Shaping a nanobody interface on a cupin barrel protein

A surface made of loops and strands poses an awkward chemical problem. Charges of both signs lie among aromatic rings and exposed backbone, and a binder must compensate for the water it strips from every polar group. Here that surface belonged to a Cupin 2 conserved barrel domain protein from the Terrabacteria group. All structures were predicted, and every verdict on binding was computed from them rather than measured.

The target sequence was: MQVIRKGSAPVERGTTFTGETTLERYLAGGAEGISLSVVHFKDGSRTHWHEHPGEQILFILEGRGRVGTEDEEIEVGPGDVIYTGPGERHWHGAAPGASMTHISITRGGPPVWGEPPE

The starting nanobody, numbered sequentially rather than by an antibody scheme, was: EVQLQESGGGLVQAGGSLRLSCAASGRISDDFVFGWFRQAPGKEREFVAEINLKYDSTYYADSVKGRFTISRDNAKNTVYLQMNSLKPEDTAVYYCAAAEIYSGFFSYWGQGTQVTVSS

This is the structural model for those sequences.
């Protein structure tokens, strides 16, 4: 059993985002384990398009978010859960002009990144 | 491996301009993001600007928007930070940083160059 305290991970700027987004990485499970990060999106920042080899769960902690696929864009808020299965190409982030914080839980190794969303 | 060397720092009067350069060597490709960060004495390092070489996109911290411009010269593997309308609060050590886009983090850092803005 491990207890990992809030704030014990360094806050680092991510490179696969359309604007200011910082991450705290609490678990780095690699291809065989579970990874967990807390992600802070500012001023409408979003991920690039991406997919995971395994599952991804997002849990919205605060602010106003949005998630997108090729077919739809959906606004999300605190308490909402987003599930993406293996190979589902998507993006997520803050709603326009807003900030958002979510937990990201992934399994199966690093994502495959694409281009910034429109 | 990527190595970064900053230059162009110095002392400048408030309202003045400086141009910082970051020379990159090693395995550089269009799959890179370059950034400028700064750290004032007693403060945490903060983001200033970035340029994504693959998508030709730039992003700036709110404190520098409209005053600073990040650009690149692919022929020389060099990234620039043009700093105009400098203020005393811009005084800091400026660091060039680089990342492979898909690594998720800035992994390569220069040694820094001092910028001092006198009032």
């Amino acid at each position: 059993m491990q207890v990992i305290r809030k704030g014990s991970a360094p806050v680092e700027r991510g490179t696969t985002f359309t604007g200011e987004t910082t991450l705290e990485r609490y678990l780095a499970g690699g291809a065989e384990g579970i990874s967990l990060s807390v992600v802070h999106f500012k001023d409408g920042s979003r991920t690039h398009w991406h997919e995971h080899p395994g599952e991804q769960i997002l849990f919205i902690l605060e602010g106003r978010g949005r998630v997108g696929t090729e077919d739809e864009e959906i606004e999300v808020g605190p308490g909402d859960v987003i599930y993406t299965g293996p190979g589902e190409r998507h993006w997520h982030g803050a709603a326009p002009g807003a900030s958002m914080t979510h937990i990201s839980i992934t399994r199966g190794g690093p994502p495959v990144w694409g281009e910034p969303p429109e | 491996e990527v190595q970064l060397q900053e230059s162009g720092g110095g002392l400048v009067q408030a309202g003045g301009s400086l141009r910082l350069s970051c020379a990159a060597s090693g395995r550089i490709s269009d799959d890179f993001v370059f950034g400028w960060f700064r750290q004032a004495p007693g403060k945490e390092r903060e983001f200033v600007a970035e340029i994504n070489l693959k998508y030709d996109s730039t992003y700036y911290a709110d404190s520098v928007k409209g005053r600073f411009t990040i650009s690149r010269d692919n022929a020389k593997n060099t990234v620039y930070l043009q700093m105009n309308s400098l203020k005393p609060e811009d005084t800091a050590v400026y660091y060039c940083a680089a990342a492979e886009i898909y690594s998720g983090f800035f992994s390569y850092w220069g040694q820094g160059t001092q910028v001092t803005v006198s009032s």

In the starting model, the binder's framework Phe47 and CDR2 Glu50 met target Arg13, CDR2 Tyr55 lay against target His48, Glu115 and Pro116, and CDR3 reached target Thr15, Arg25 and Trp113.

In the Y102Q+F105R mutant, predicted recognition of the target was greatly improved over the start, making it the current lead. In CDR3, Tyr102 had rested against target Trp113; glutamine kept that contact, hydrogen-bonded to its backbone and reached target Val112. Arg105 formed a salt bridge with target Glu12 but, like the phenylalanine before it, lay against target Arg25, now a like charge. Binder Ile101 lost a backbone hydrogen bond to target Thr15, and binder Phe106 lost contact with target Arg13. The new polar bonds may have outweighed these costs, though neither mutation could be credited alone.

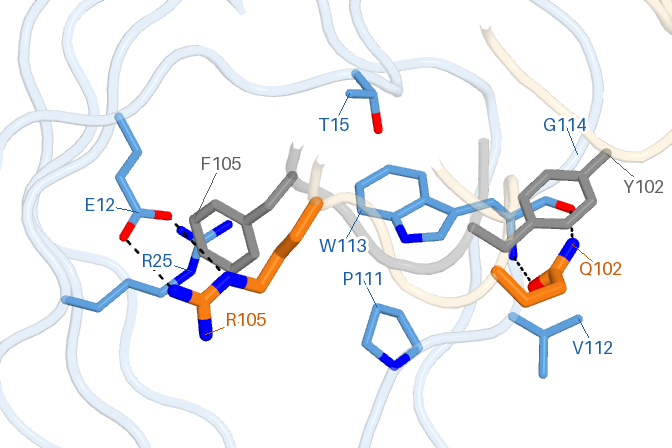
Y102Q+F105R is shown near target Glu12, Arg25, Val112 and Trp113, with old side chains gray, new ones orange and target residues blue. Dashes in these pictures mark polar contacts in a single prediction; the text follows the consensus of the predictions, so the two can differ.

Given F106Y, the mutant was expected to surpass the current lead in binding, and it was carried forward. Both rings at this CDR3 position sat against target Thr15, so the contacts did not explain the benefit of the hydroxyl.

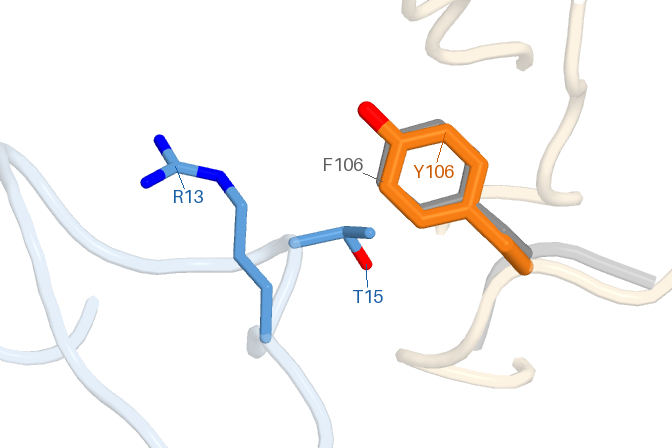
F106Y is shown beside target Arg13 and Thr15.

With I101F+R105F, the binder was predicted to engage the target more readily, and both mutations were kept. Ile101 had only grazed target Thr16 and Trp113, whereas phenylalanine settled against both and against His48. The restored Phe105 gave up the salt bridge, escaped the like charge and covered target Glu12, Leu23 and Arg25. Broader aromatic packing was a plausible reason for the joint gain.

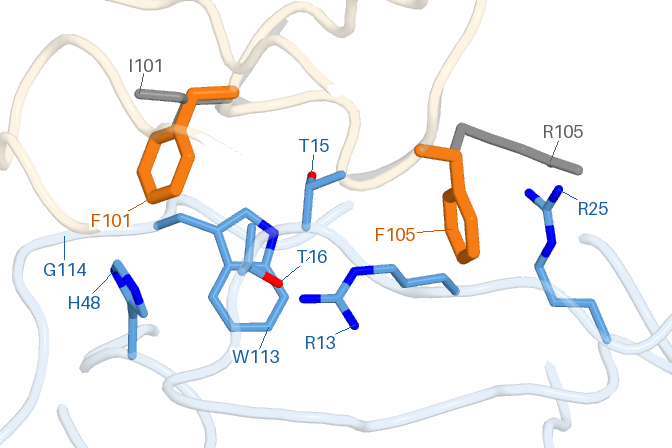
I101F+R105F is shown with target Thr16, Arg25, His48 and Trp113.

In the E50L mutant, modelled recognition was far poorer than in the current lead. Binder Glu50 had formed a salt bridge with target Arg13, which leucine could not supply, and the nanobody could no longer be placed reliably on the target.

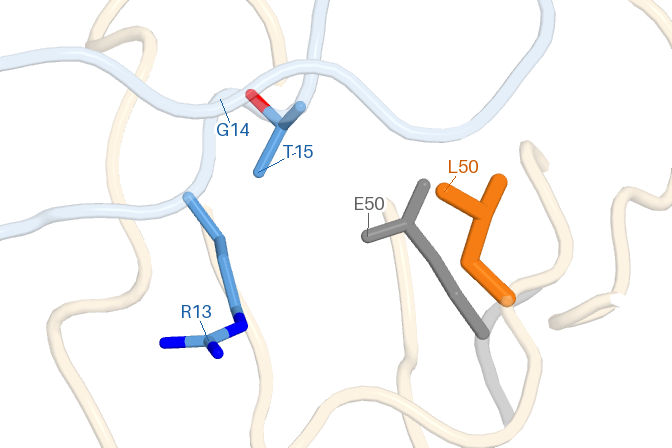
E50L is shown near target Arg13, Gly14 and Thr15.

Given Y55G, the mutant was expected to fall far short of the current lead. Binder Tyr55 had lain against target His48 and the stretch from Gly114 to Pro116, hydrogen-bonding to the backbone of Gly114 and Glu115. Glycine removed both ring and hydroxyl, and no trustworthy arrangement of the complex emerged.

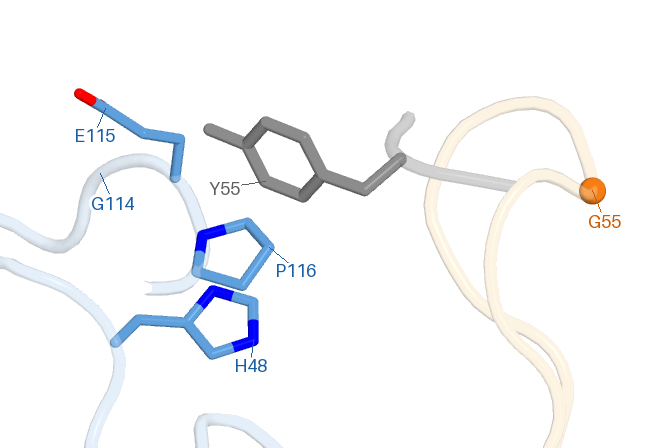
Y55G is laid onto the earlier design's pose, beside target His48, Gly114, Glu115 and Pro116.

Carrying F101I+Y106F, the binder was predicted to bind less readily. Isoleucine again merely brushed target Thr16 and Trp113 and missed His48. Position 106 still touched target Thr15, as binder Ala99 now did too. Lost packing at 101 was the visible cost, although undoing the earlier gain at 106 probably contributed.

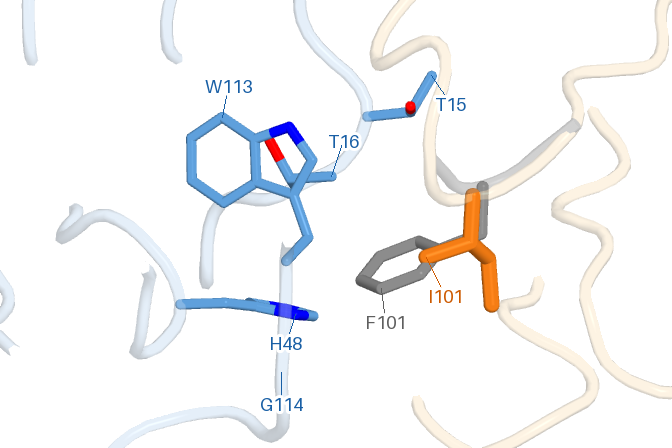
F101I is shown with target Thr16, His48 and Trp113.

In the Y55A mutant, computed recognition was much poorer than in the current lead. Of the tyrosine's contacts, alanine retained only target Pro116, and binder Phe101 also lost touch with target Thr16. A methyl group apparently could not span this patch or replace the hydrogen bonds.

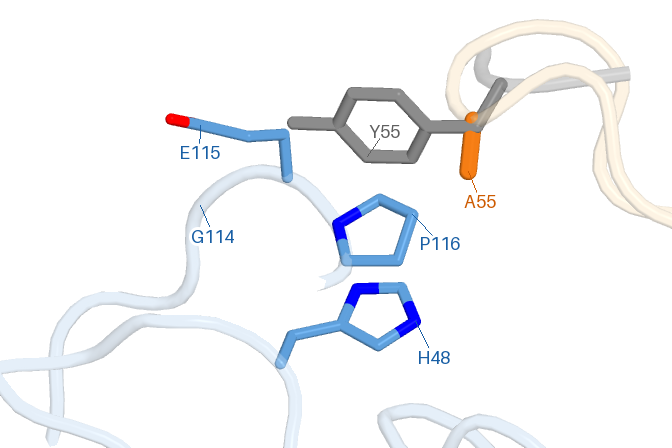
Y55A is shown against target His48, Gly114, Glu115 and Pro116.

Given F101I+F105V, binding was expected to fall well below that of the current lead. Two closely packed CDR3 rings became smaller, branched side chains: Ile101 skimmed target Thr16 and Trp113, and Val105 scarcely reached target Glu12, Thr15 and Arg25. Binder Ala99 gained contact with target Thr15, seemingly too little to offset thinner packing in two places.

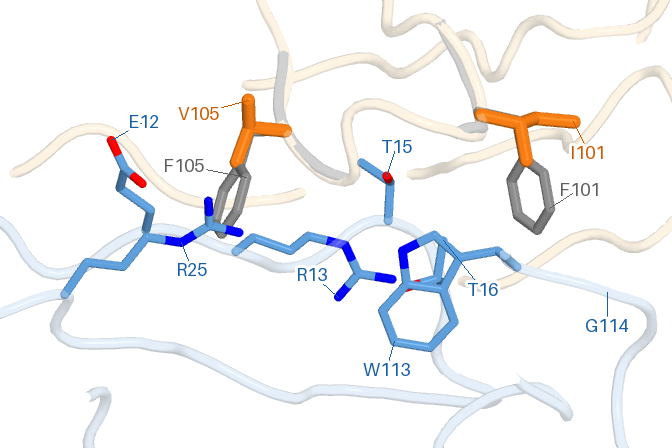
F101I+F105V is shown among target Glu12, Thr16, Arg25 and Trp113.

With Y55I+F101I, the binder was predicted to bind far less readily. Both replaced rings had bordered target His48, and the tyrosine had also bonded to the target backbone. The modelled complex was too uncertain to interpret, so the loss could not be divided between the mutations.

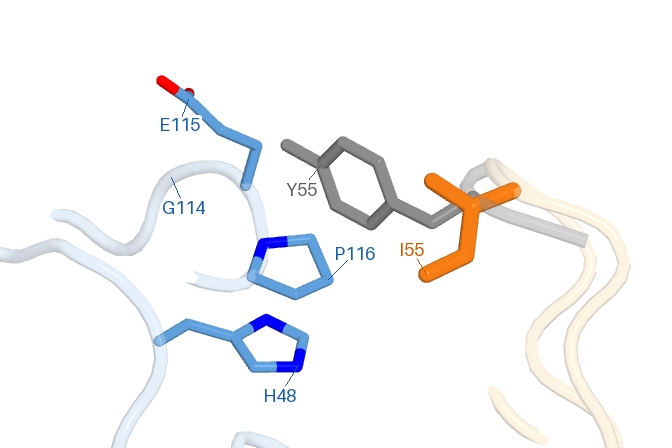
Y55I is shown near target His48, Gly114, Glu115 and Pro116.

In the Y55R mutant, predicted recognition was far poorer than in the current lead. Arginine touched target Glu115 and Pro116 and even made a salt bridge with Glu115, but it lost the backbone hydrogen bonds and the contacts with target His48 and Gly114. Matching the charge appeared to be no substitute for the tyrosine's fit.

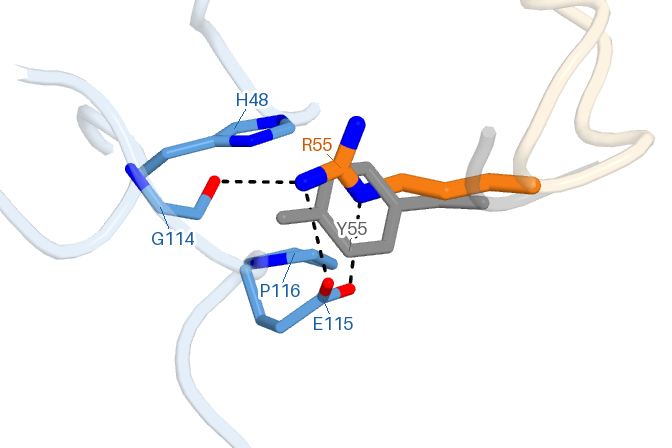
Y55R is shown with target His48, Gly114, Glu115 and Pro116.

Given N52K, the mutant was expected to outdo the current lead in binding, and it took its place. In CDR2, Asn52 had hardly reached target Thr15 and His48. Lysine lay along His48 and hydrogen-bonded both to it and to the backbone of target Phe17, suggesting that its length brought a donor within range. Meanwhile binder Tyr59 traded target Thr18 for Glu20, and binder Tyr55 stopped packing against target Gly114 while keeping its hydrogen bonds.

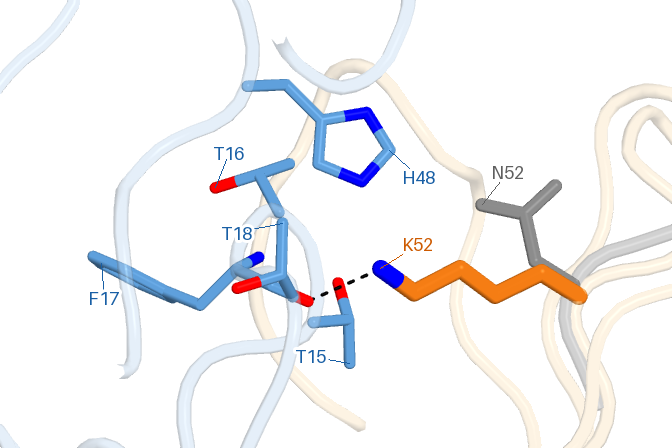
N52K is shown beside target Thr15, Phe17 and His48.

Bearing E50Q, the binder was predicted to bind much less readily. Glutamine kept roughly the shape of glutamate without the charge that had paired with target Arg13, and no dependable binding geometry was found. Together with the leucine result, this pointed to a need for the charge itself.

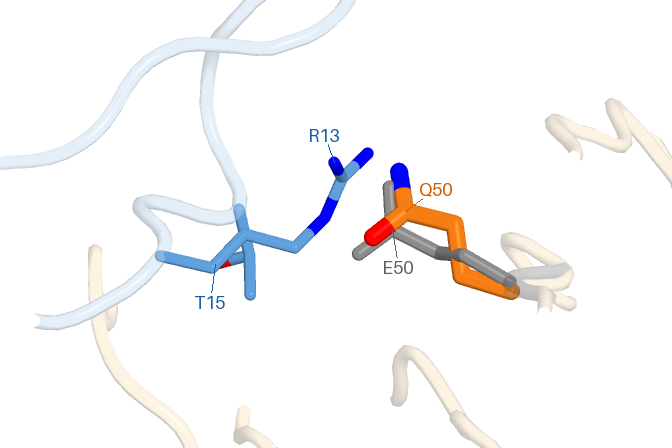
E50Q is laid onto the earlier design's pose, near target Arg13 and Thr15.

In the F105D+Y106V mutant, modelled recognition was far weaker than in the current lead. Aspartate exchanged the ring's broad packing for a salt bridge with target Arg25, while sitting near the like charge of target Glu12. Either sign at 105 thus met an unfavorable neighbor. Val106 also lost the tyrosine's steady contact with target Thr15, so both mutations may have mattered.

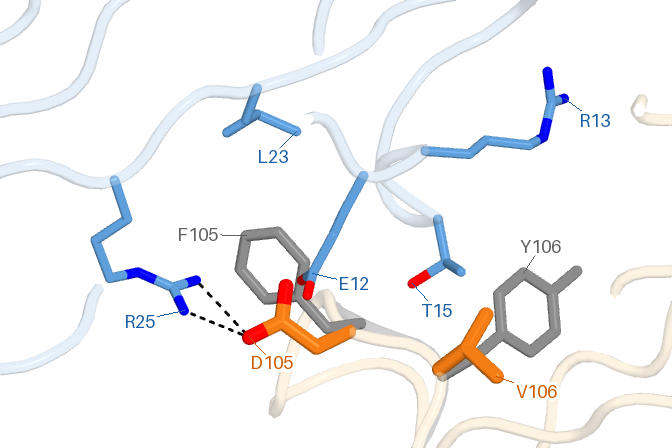
F105D+Y106V is shown with target Glu12, Thr15, Leu23 and Arg25.

Given G104L, the mutant was expected to fall short of the current lead in binding. This CDR3 position kept its backbone hydrogen bonds to target Thr15 and gained contact with target Phe17, so the contacts did not account for the decline. Perhaps the loop preferred the conformational freedom of glycine.

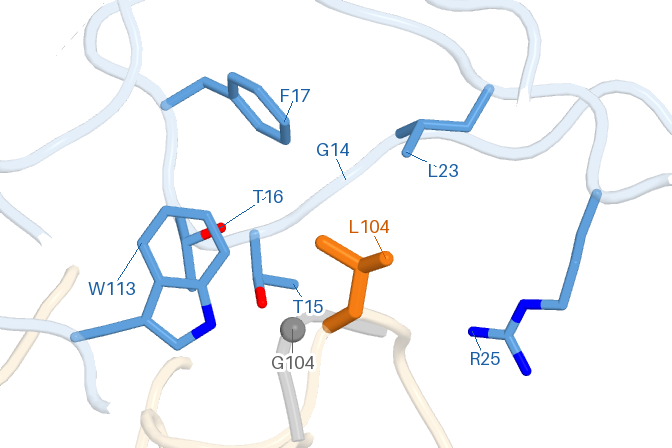
G104L is shown near target Thr15 and Phe17.

With G104A+Y106S, the binder was predicted to engage the target far less readily. Position 104 lost its hydrogen bonds to target Thr15 and only brushed target Glu12 and Arg13, while Ser106 found no lasting partner. Since the bulkier leucine had preserved those bonds, alanine's size alone seemed an unlikely cause; losing the ring at 106 may have helped dislodge the loop.

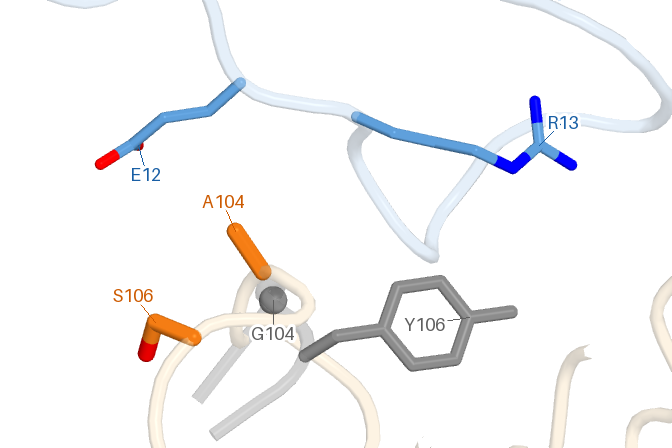
G104A+Y106S is shown near target Glu12 and Arg13, with the old binder laid onto the new pose.

In the V33L+Y106H mutant, computed recognition was much poorer than in the current lead. Position 33 in CDR1 and position 106 in CDR3 touched target Thr15 both before and after, leaving the large loss unexplained by the contacts.

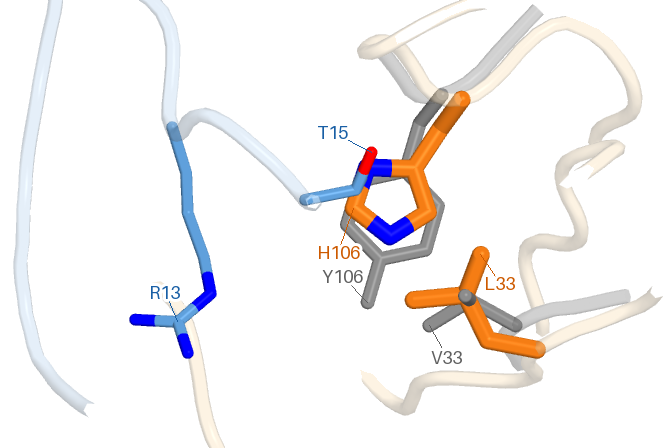
V33L+Y106H is shown beside target Arg13 and Thr15.

The best design overall was therefore N52K+I101F+Y102Q+F106Y, with position 105 back at its original phenylalanine. Its interface was modelled with confidence, and it was predicted to bind far better than the start.

Its sequence was: EVQLQESGGGLVQAGGSLRLSCAASGRISDDFVFGWFRQAPGKEREFVAEIKLKYDSTYYADSVKGRFTISRDNAKNTVYLQMNSLKPEDTAVYYCAAAEFQSGFYSYWGQGTQVTVSS

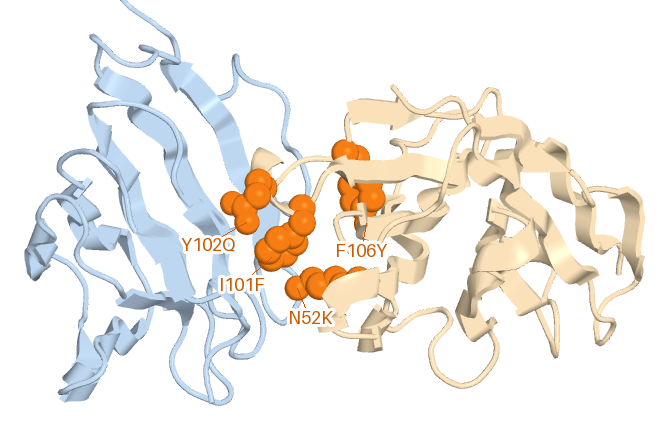
The whole final complex is shown with the target pale blue, the binder pale orange and the side chains that differ from the start as orange spheres.

What, then, did this target want? In the binder's CDR2, the predictions favored a negative charge at 50 facing target Arg13, a long hydrogen-bond donor at 52 reaching target Phe17 and His48, and tyrosine at 55 along the backbone of target Gly114 and Glu115. In CDR3, they favored glycine at 104 and tyrosine at 106 against target Thr15. On the evidence of paired mutations, they also favored phenylalanine at 101 by target His48 and Trp113, glutamine at 102 bonding to the Trp113 backbone, and phenylalanine at 105 across target Glu12, Leu23 and Arg25. They argued against neutralizing Glu50, adding bulk at 104, or giving up the interface rings for smaller side chains, and a new salt bridge alone was no assurance of better predicted binding.